Student: The target is a DUF2007 domain-containing protein from Gammaproteobacteria, possibly one domain of a longer chain. The binder is an 82-residue minibinder. Here are both sequences.

Target: MKLVYTHESKILVDSVRLLLEENGISTTLRNEFSSSAVGELSPIDTWPEVWVDEHSYLRATKVIDAMNSQIEERAWRCSGCGEENEATFEICWNCLKERVE

Starting binder: GKEEEAELKAELQANRKELHDLRKEFMQAYEDWYNKNKGKDDKKAEKVARLFSFLAAFLMRKILRKIVRIKKRLKKVLAANQ

Folding the sequences together gives this model.
Amino acid sequence: MKLVYTHESKILVDSVRLLLEENGISTTLRNEFSSSAVGELSPIDTWPEVWVDEHSYLRATKVIDAMNSQIEERAWRCSGCGEENEATFEICWNCLKERVE
Amino acid sequence: GKEEEAELKAELQANRKELHDLRKEFMQAYEDWYNKNKGKDDKKAEKVARLFSFLAAFLMRKILRKIVRIKKRLKKVLAANQ
């Protein structure tokens, strides 16, 4: 297995794992309890890690590279409640009103 | 019937709560990261903010797709229950 992603923020690491799984890439999470450094048995400086099988490594790195590059798509504002919504949202996250273009 | 309507309304409410909780969780996590790392590199903070936003949107979109399906089913059930 090979390491493909780590970050100090657990929510980012957990979310990257789910992103890879959505793309058909099986993952293993390591050091998922590093933020609960109690005593000397858990190294304080270890970050949670996402690992993949070697045959998936290239695909996984491409997904992560795309994430880090981010495609600039325009957010939209809901005409009903005024909330900002990401470009990929089909309905408003807050009031569920359909997108009006 | 009425039982299916009640189940769909409960499922809709649960997914709406999950959506709002997820958004709050990401906002809090970014704020926590920013407070630990603030003051040195605005470009790094901007990149991290975009990363939080991207992953939040990815997860929220999955829930929103479920909500759209629930709303469609509920519309049909409500029409049948007139």

Where does the binder sit?

Tutor: Two binder helices cover a mostly greasy surface. On the target, Ile11, Leu12, Leu18, Leu19 and Met67 lie in helices, while Phe89, Ile91, Trp93 and Leu96 lie in loops. Charged Glu8 and Glu22 sit among them. Every structure and every verdict on binding here is computed from predicted complexes, not measured in a lab.

Student: The first variant puts lysine in place of Asp32, tyrosine in place of Trp33 and alanine in place of Phe54. What happens?

Tutor: Its predicted binding is about the same, so the starting binder stays the working design. On helix 1, Trp33 hydrogen-bonds to the target's Glu8; Tyr33 loses that bond but lies against His7 and Glu8. On helix 2, Ala54 still meets Met67, as Phe54 does. Residue 32 has no steady contact either way. The likely reading is that small gains and losses cancel.

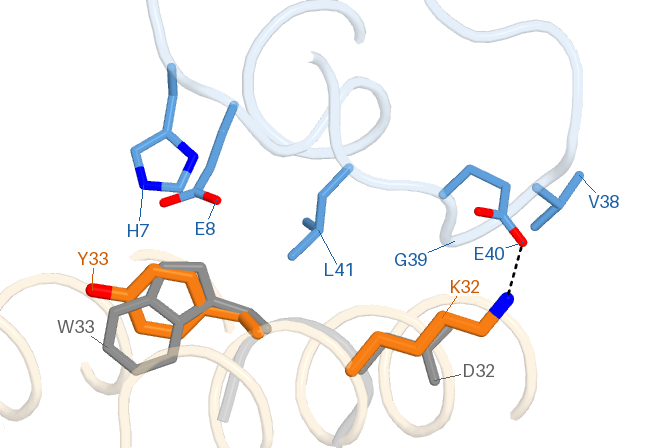
Tyrosine in place of Trp33 and lysine in place of Asp32, near the target's His7, Glu8 and Gly39, with old side chains gray, new ones orange and the target's residues blue. Dashes in these pictures mark polar contacts in a single prediction; some don't hold up in repeat predictions, and the text doesn't count them.

Student: Next, from the same starting binder: lysine in place of Glu25, lysine in place of Asp32 and valine in place of Ile67.

Tutor: This variant is predicted to bind better, and its three changes carry forward. Lys25 keeps Glu25's contact with Ile11, and residue 32 still touches nothing steadily. Val67, on helix 2, keeps Leu96 and adds Ile91. Elsewhere, the binder's His20 gains hydrogen bonds to Asn94. Two acids become bases, which may suit a target with acidic residues such as Glu8 nearby, but the three changes can't be separated.

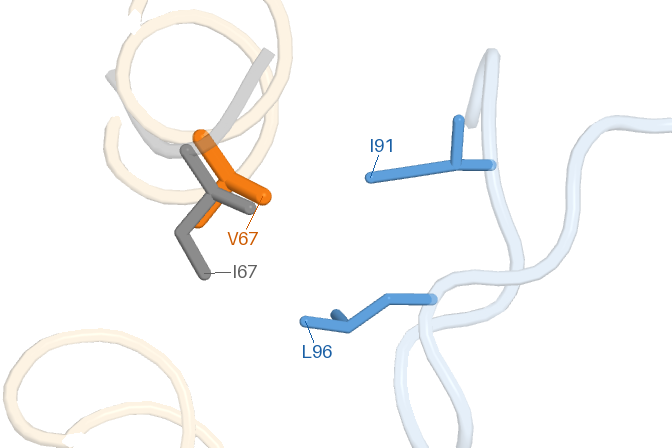
Valine in place of Ile67, beside the target's Ile91 and Leu96.

Student: What about glutamine in place of Arg23, glutamate in place of Lys25 and arginine in place of Phe58?

Tutor: The modelled interface deteriorates badly: the prediction no longer settles on a reliable arrangement, so there are no new contacts to read. The working design stands. In it, Arg23 lies on Trp93, Lys25 on Ile11, and Phe58 against Leu18, Leu19 and Glu22. A charged arginine probably fits poorly beside those two leucines, though the other changes may share the blame.

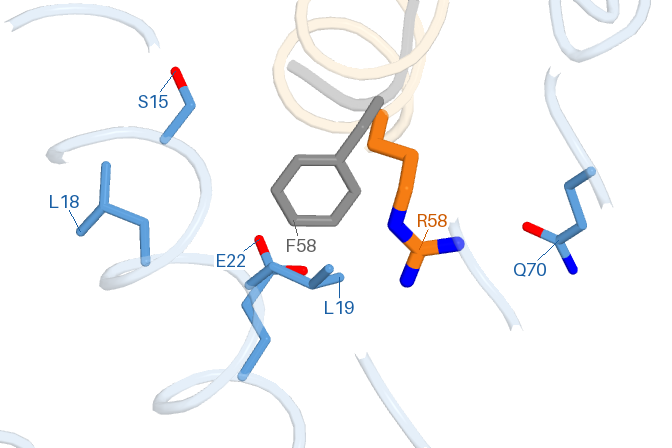
Arginine in place of Phe58, near the target's Leu18, Leu19 and Glu22.

Student: And phenylalanine in place of Leu12, isoleucine in place of Phe26 and tyrosine in place of Leu59?

Tutor: Much worse, by prediction, and again without a dependable pose. The working design is unchanged. There, Leu12 touches the target's Leu96, Phe26 touches Ile11 and Leu59 touches Leu18. All three are greasy contacts, and the replacements are largely greasy too, so the contacts don't show which change does the harm.

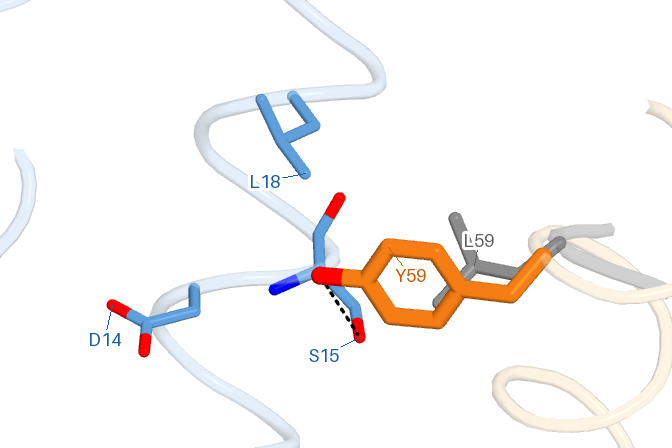
Tyrosine in place of Leu59, near the target's Asp14, Ser15 and Leu18.

Student: Now four changes on helix 2: glutamate in place of Lys44, arginine in place of Lys47, alanine in place of Phe54 and tryptophan in place of Phe58.

Tutor: Here the modelled interface improves, and all four changes join the working design. Trp58 keeps Phe58's contacts with Leu18, Leu19 and Glu22 and adds Met67. Ala54 holds on to Met67 but gives up Gln70. Arg47 only grazes Asn68, and Glu44 has no steady contact. The larger aromatic ring at 58 plausibly covers more of the greasy patch, but no variant tests it alone.

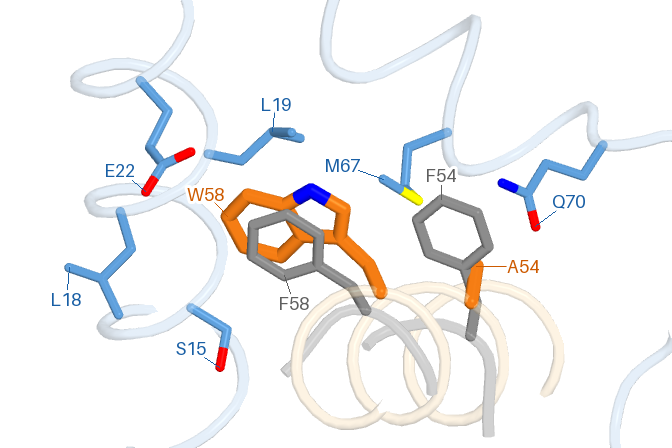
Tryptophan in place of Phe58 and alanine in place of Phe54, around the target's Leu18, Leu19, Glu22 and Met67.

Student: The next variant has isoleucine in place of Leu19, aspartate in place of Lys36, alanine in place of Leu55 and phenylalanine in place of Leu64.

Tutor: It is predicted to bind far worse, with no trustworthy pose, and nothing is kept. In the working design, Lys36 forms a salt bridge with the target's Glu8, Leu55 sits on Ser15 and Met67, and Leu64 fills in against Phe89, Ile91 and Trp93. Leu19 makes only light contact. An aspartate at 36 would set negative charge against Glu8, a likely part of the problem.

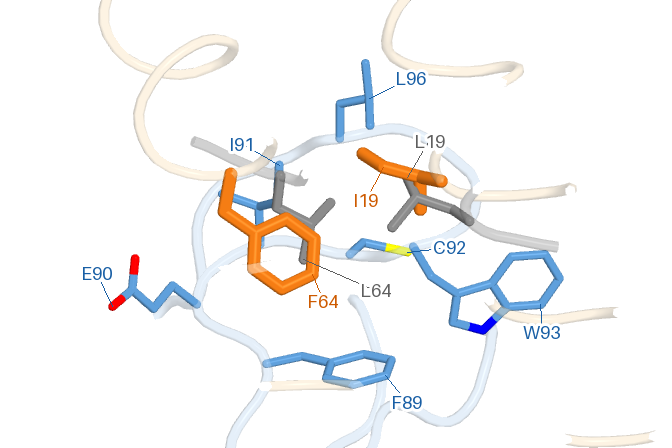
Phenylalanine in place of Leu64 and isoleucine in place of Leu19, near the target's Phe89, Ile91, Trp93 and Leu96.

Student: Then lysine in place of Arg16, tyrosine in place of Trp33 and leucine in place of Ala56.

Tutor: Predicted binding gets better, and these three changes enter the working design. The contacts don't explain why. Lys16 loses Arg16's hydrogen bond to the backbone of Asn94, and Tyr33 loses Trp33's hydrogen bonds to His7 and Glu8 while still lying against both. Leu56 has no steady target contact. The one gain is elsewhere, where the binder's Leu55 now reaches the target's Leu19.

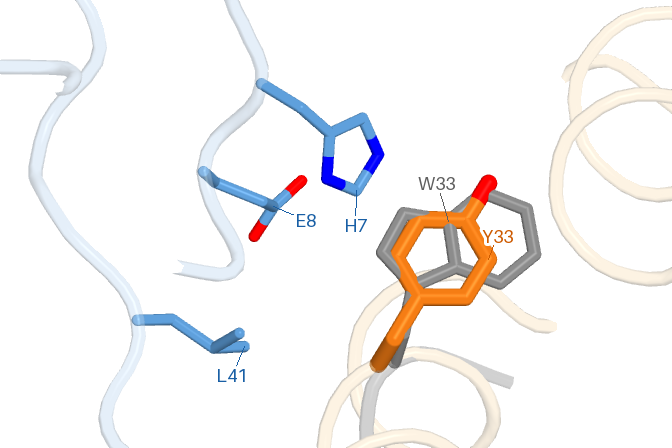
Tyrosine in place of Trp33, beside the target's His7, Glu8 and Leu41.

Student: What do lysine in place of Glu44, arginine in place of Leu51 and methionine in place of Phe52 do?

Tutor: The modelled interface deteriorates sharply, so the working design stays. Leu51 nestles among Tyr5, Leu12, Met67 and Asn68. Arg51 gains side-chain hydrogen bonds to Tyr5 and Asn68 but loses Met67. Met52 keeps Leu12 and drops Ile11, and Lys44 loses Glu44's faint touch on His7. Placing a charge in a largely greasy pocket probably costs more than the new bonds return.

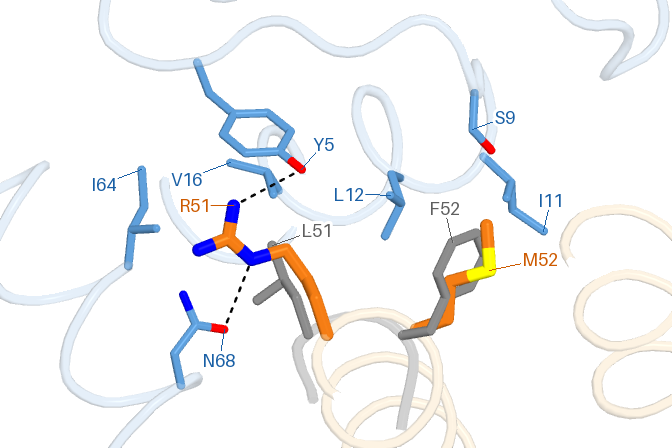
Arginine in place of Leu51 and methionine in place of Phe52, near the target's Tyr5, Ile11, Leu12 and Asn68.

Student: And arginine in place of Lys16, arginine in place of Lys62 and glutamine in place of Lys71?

Tutor: No real difference is predicted, and the working design is kept. Arg16 recovers the hydrogen bond to the backbone of Asn94, Arg62 keeps the salt bridge with Glu22, and Gln71 keeps the hydrogen bond to the backbone of Leu96. The new side chains do nearly the same jobs, which likely explains the tie.

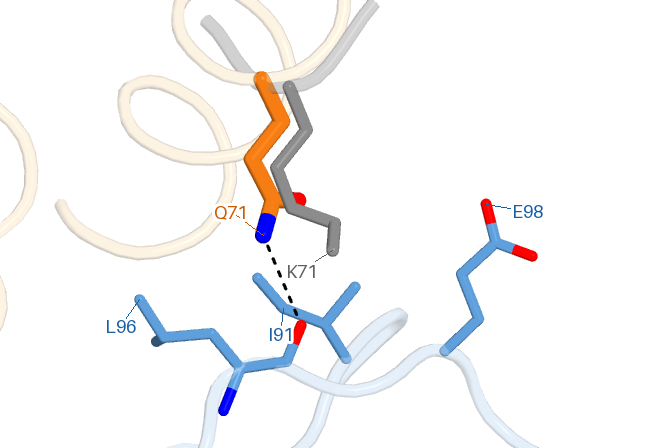
Glutamine in place of Lys71, near the target's Ile91, Leu96 and Glu98.

Student: Next come glutamine in place of Lys32, tryptophan in place of Leu55, isoleucine in place of Arg61 and asparagine in place of Arg65.

Tutor: This one is predicted to bind much worse, and none of it is kept. Trp55 actually touches more of the target, adding Leu12, Val16 and a hydrogen bond to Asn68. But Ile61 cannot make Arg61's hydrogen bond to the backbone of Thr88, and contacts from Val48, Arg50 and Leu51 disappear. Perhaps the bulky tryptophan disturbs its neighbours; more contacts at one position don't guarantee a better interface.

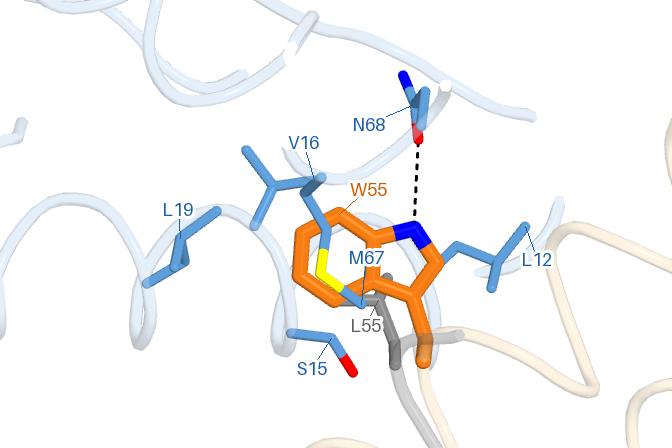
Tryptophan in place of Leu55, among the target's Leu12, Ser15, Val16, Leu19 and Met67.

Student: How about aspartate in place of Lys32, phenylalanine in place of Trp58 and isoleucine in place of Val67?

Tutor: It is predicted to bind worse, and the working design holds. Phe58 loses Leu18, Asp32 loses Lys32's contact with Gly39, and Ile67 keeps both of Val67's contacts. His20 also loses its hydrogen bond to Asn94. The smaller ring at 58 may cover less of the patch, but the changes are tested together.

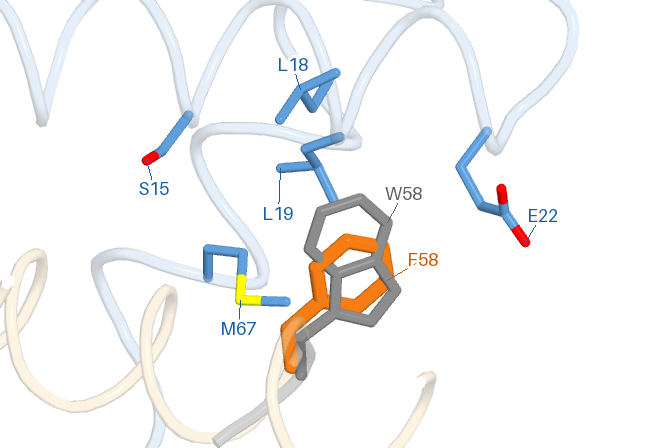
Phenylalanine in place of Trp58, near the target's Leu18, Leu19, Glu22 and Met67.

Student: Another variant has glutamine in place of His20, isoleucine in place of Leu51 and arginine in place of Trp58.

Tutor: Predicted binding collapses, with no clear pose, and the working design remains. His20 normally lies on Trp93 and Asn94, Leu51 among Tyr5, Leu12 and Met67, and Trp58 on Leu18 and Leu19. This is the second time arginine at 58 appears in a variant that fares far worse, consistent with charge being unwelcome there.

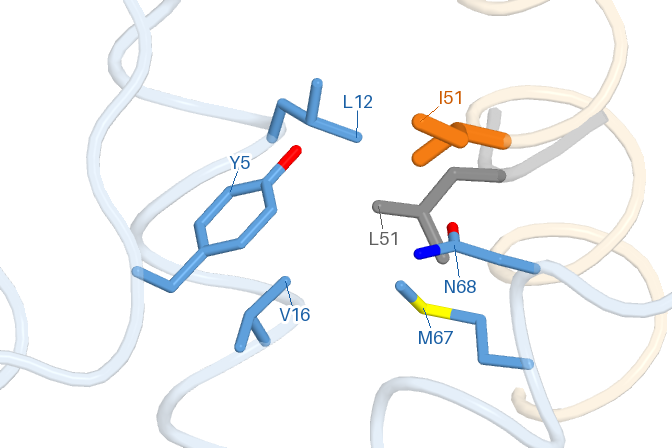
Isoleucine in place of Leu51, near the target's Tyr5, Leu12, Met67 and Asn68.

Student: And isoleucine in place of Phe26, methionine in place of Leu51 and leucine in place of Lys62?

Tutor: The modelled interface deteriorates, though less drastically, and nothing carries forward. Ile26 still meets Ile11, and Met51 keeps Tyr5, Leu12 and Met67 but loses Asn68. Leu62 has no steady contact, whereas Lys62 forms a salt bridge with Glu22. Losing that charge pairing is a plausible cost.

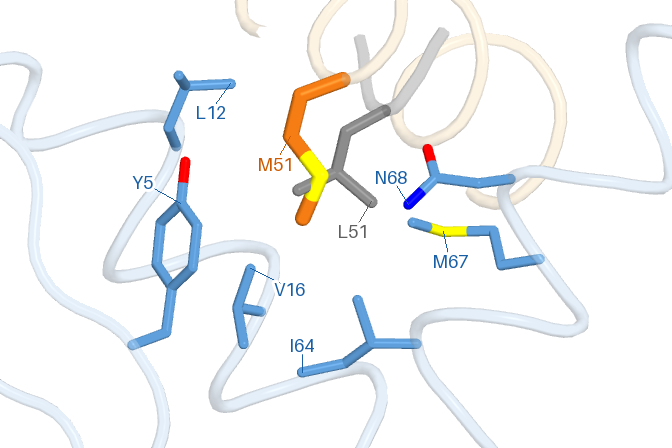
Methionine in place of Leu51, near the target's Tyr5, Leu12, Ile64 and Met67.

Student: What follows from phenylalanine in place of Glu44, lysine in place of Arg50, methionine in place of Leu55 and histidine in place of Val67?

Tutor: A large predicted loss, so the working design stays. The direct swaps look mild: Lys50 keeps the hydrogen bond to the backbone of Asn68, Met55 keeps its neighbours and adds Val16, and His67 still touches Ile91 and Leu96. Yet Arg61 and Lys71 both lose their hydrogen bonds to the target's backbone. Those losses may contribute, but the contacts don't say which change causes them.

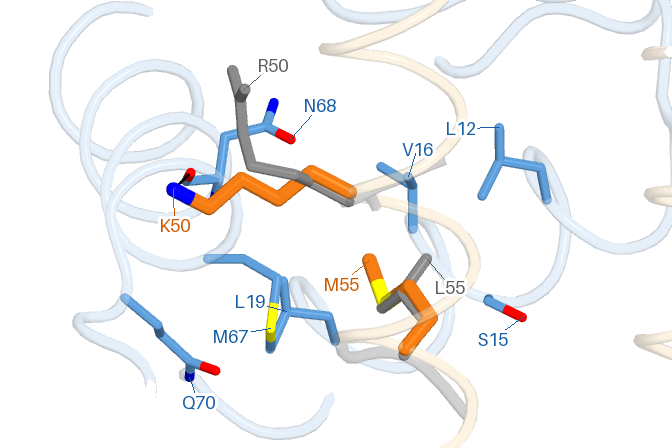
Methionine in place of Leu55 and lysine in place of Arg50, near the target's Ser15, Leu19, Met67 and Asn68.

Student: Then tyrosine in place of Asn37, tyrosine in place of Phe52 and glutamate in place of Leu55.

Tutor: Far worse again in the predictions, and the working design is untouched. Tyr37 keeps the hydrogen bond to Glu8. Tyr52 gains one to Ser9 but gives up Ile11. Glu55 keeps only Ser15, losing Leu19 and Met67, as might be expected of a negative charge facing greasy side chains.

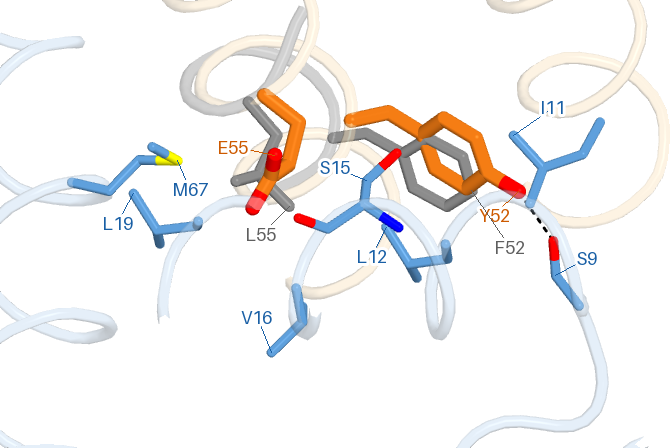
Glutamate in place of Leu55 and tyrosine in place of Phe52, near the target's Ser9, Ile11, Ser15, Leu19 and Met67.

Student: And isoleucine in place of Asn37, phenylalanine in place of Arg47, glutamine in place of Leu55 and phenylalanine in place of Leu64?

Tutor: The modelled interface falls apart, leaving no pose to interpret, and the working design stays. At stake are Asn37's hydrogen bond to Glu8, Leu55's contacts with Ser15, Leu19 and Met67, and Leu64's with Phe89, Ile91 and Trp93. Polar glutamine is probably a poor match for Leu19 and Met67, but it isn't tested alone.

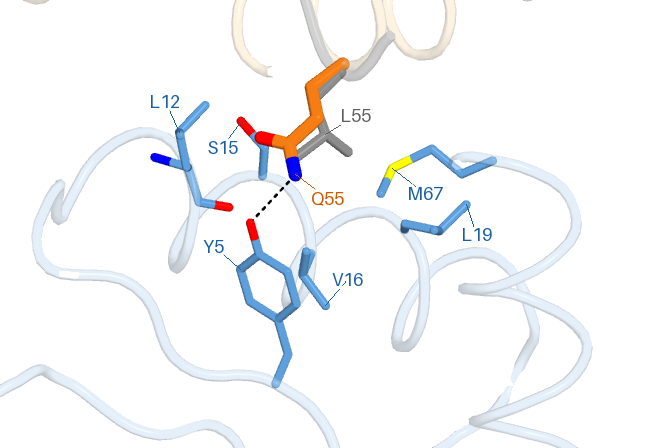
Glutamine in place of Leu55, near the target's Leu12, Ser15, Leu19 and Met67.

Student: What of glutamate in place of Arg23, alanine in place of Lys25, alanine in place of Leu55 and histidine in place of Leu64?

Tutor: It is predicted to bind much worse, and it is not adopted. Glu23 still lies on Trp93, but Ala25 loses Val38, and Ala55 barely reaches Ser15 and Met67. His64 gains a hydrogen bond to the backbone of Ile91 yet loses Trp93. Small alanine likely leaves the patch at 55 poorly filled.

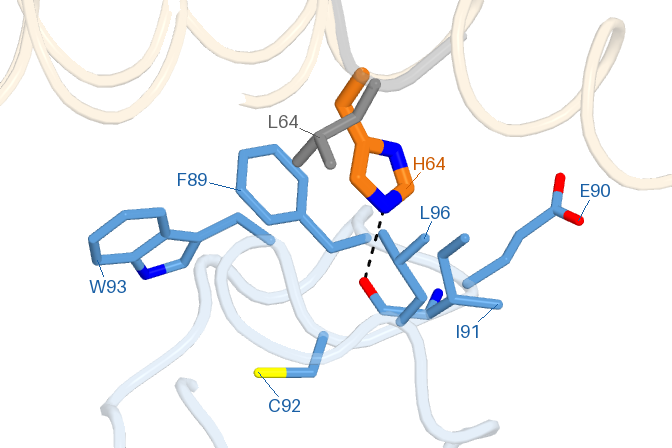
Histidine in place of Leu64, near the target's Phe89, Glu90, Ile91 and Trp93.

Student: So which design is the overall best?

Tutor: The one completed by lysine at 16, tyrosine at 33 and leucine at 56. It is predicted to bind far better than the starting binder.

Final binder: GKEEEAELKAELQANKKELHDLRKKFMQAYEKYYNKNKGKDDKEAERVARLFSALLAWLMRKILRKVVRIKKRLKKVLAANQ

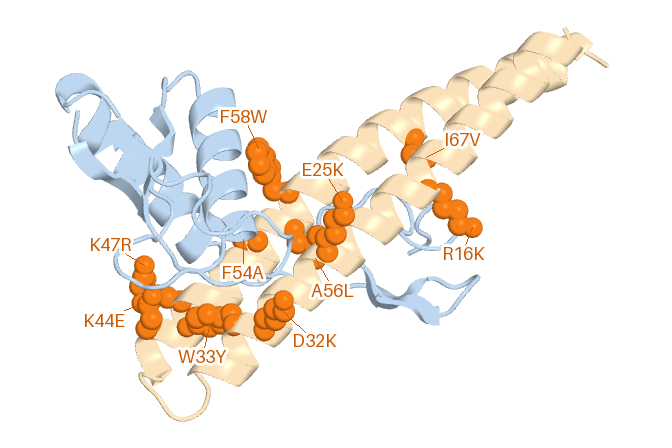
The whole final complex, target pale blue and binder pale orange, with side chains that differ from the starting binder shown as orange spheres.

Student: What, then, does this target want from a binder?

Tutor: The predictions favor a greasy core on helix 2. Leucine at 51 and 55 serves the patch around Leu12, Leu19 and Met67, and leucine at 64 serves Phe89, Ile91 and Trp93. Every replacement tried at these three positions comes in a variant that fares worse, though always alongside other changes. At 58 they favor a broad aromatic, with tryptophan ahead of phenylalanine, and disfavor arginine. Position 67 accepts valine or isoleucine.

Around that core, charge should match. A base at 62, lysine or arginine, pairs with Glu22, and Lys36 pairs with Glu8. Side chains at 50, 61 and 71 hold the target's backbone, and at 71 glutamine seems to serve as well as lysine.

What to avoid is charge or polarity facing the greasy patch, acid facing Glu8, and the assumption that extra contacts or hydrogen bonds must help. Since changes are always made in groups, these are leanings to test one at a time, not rules.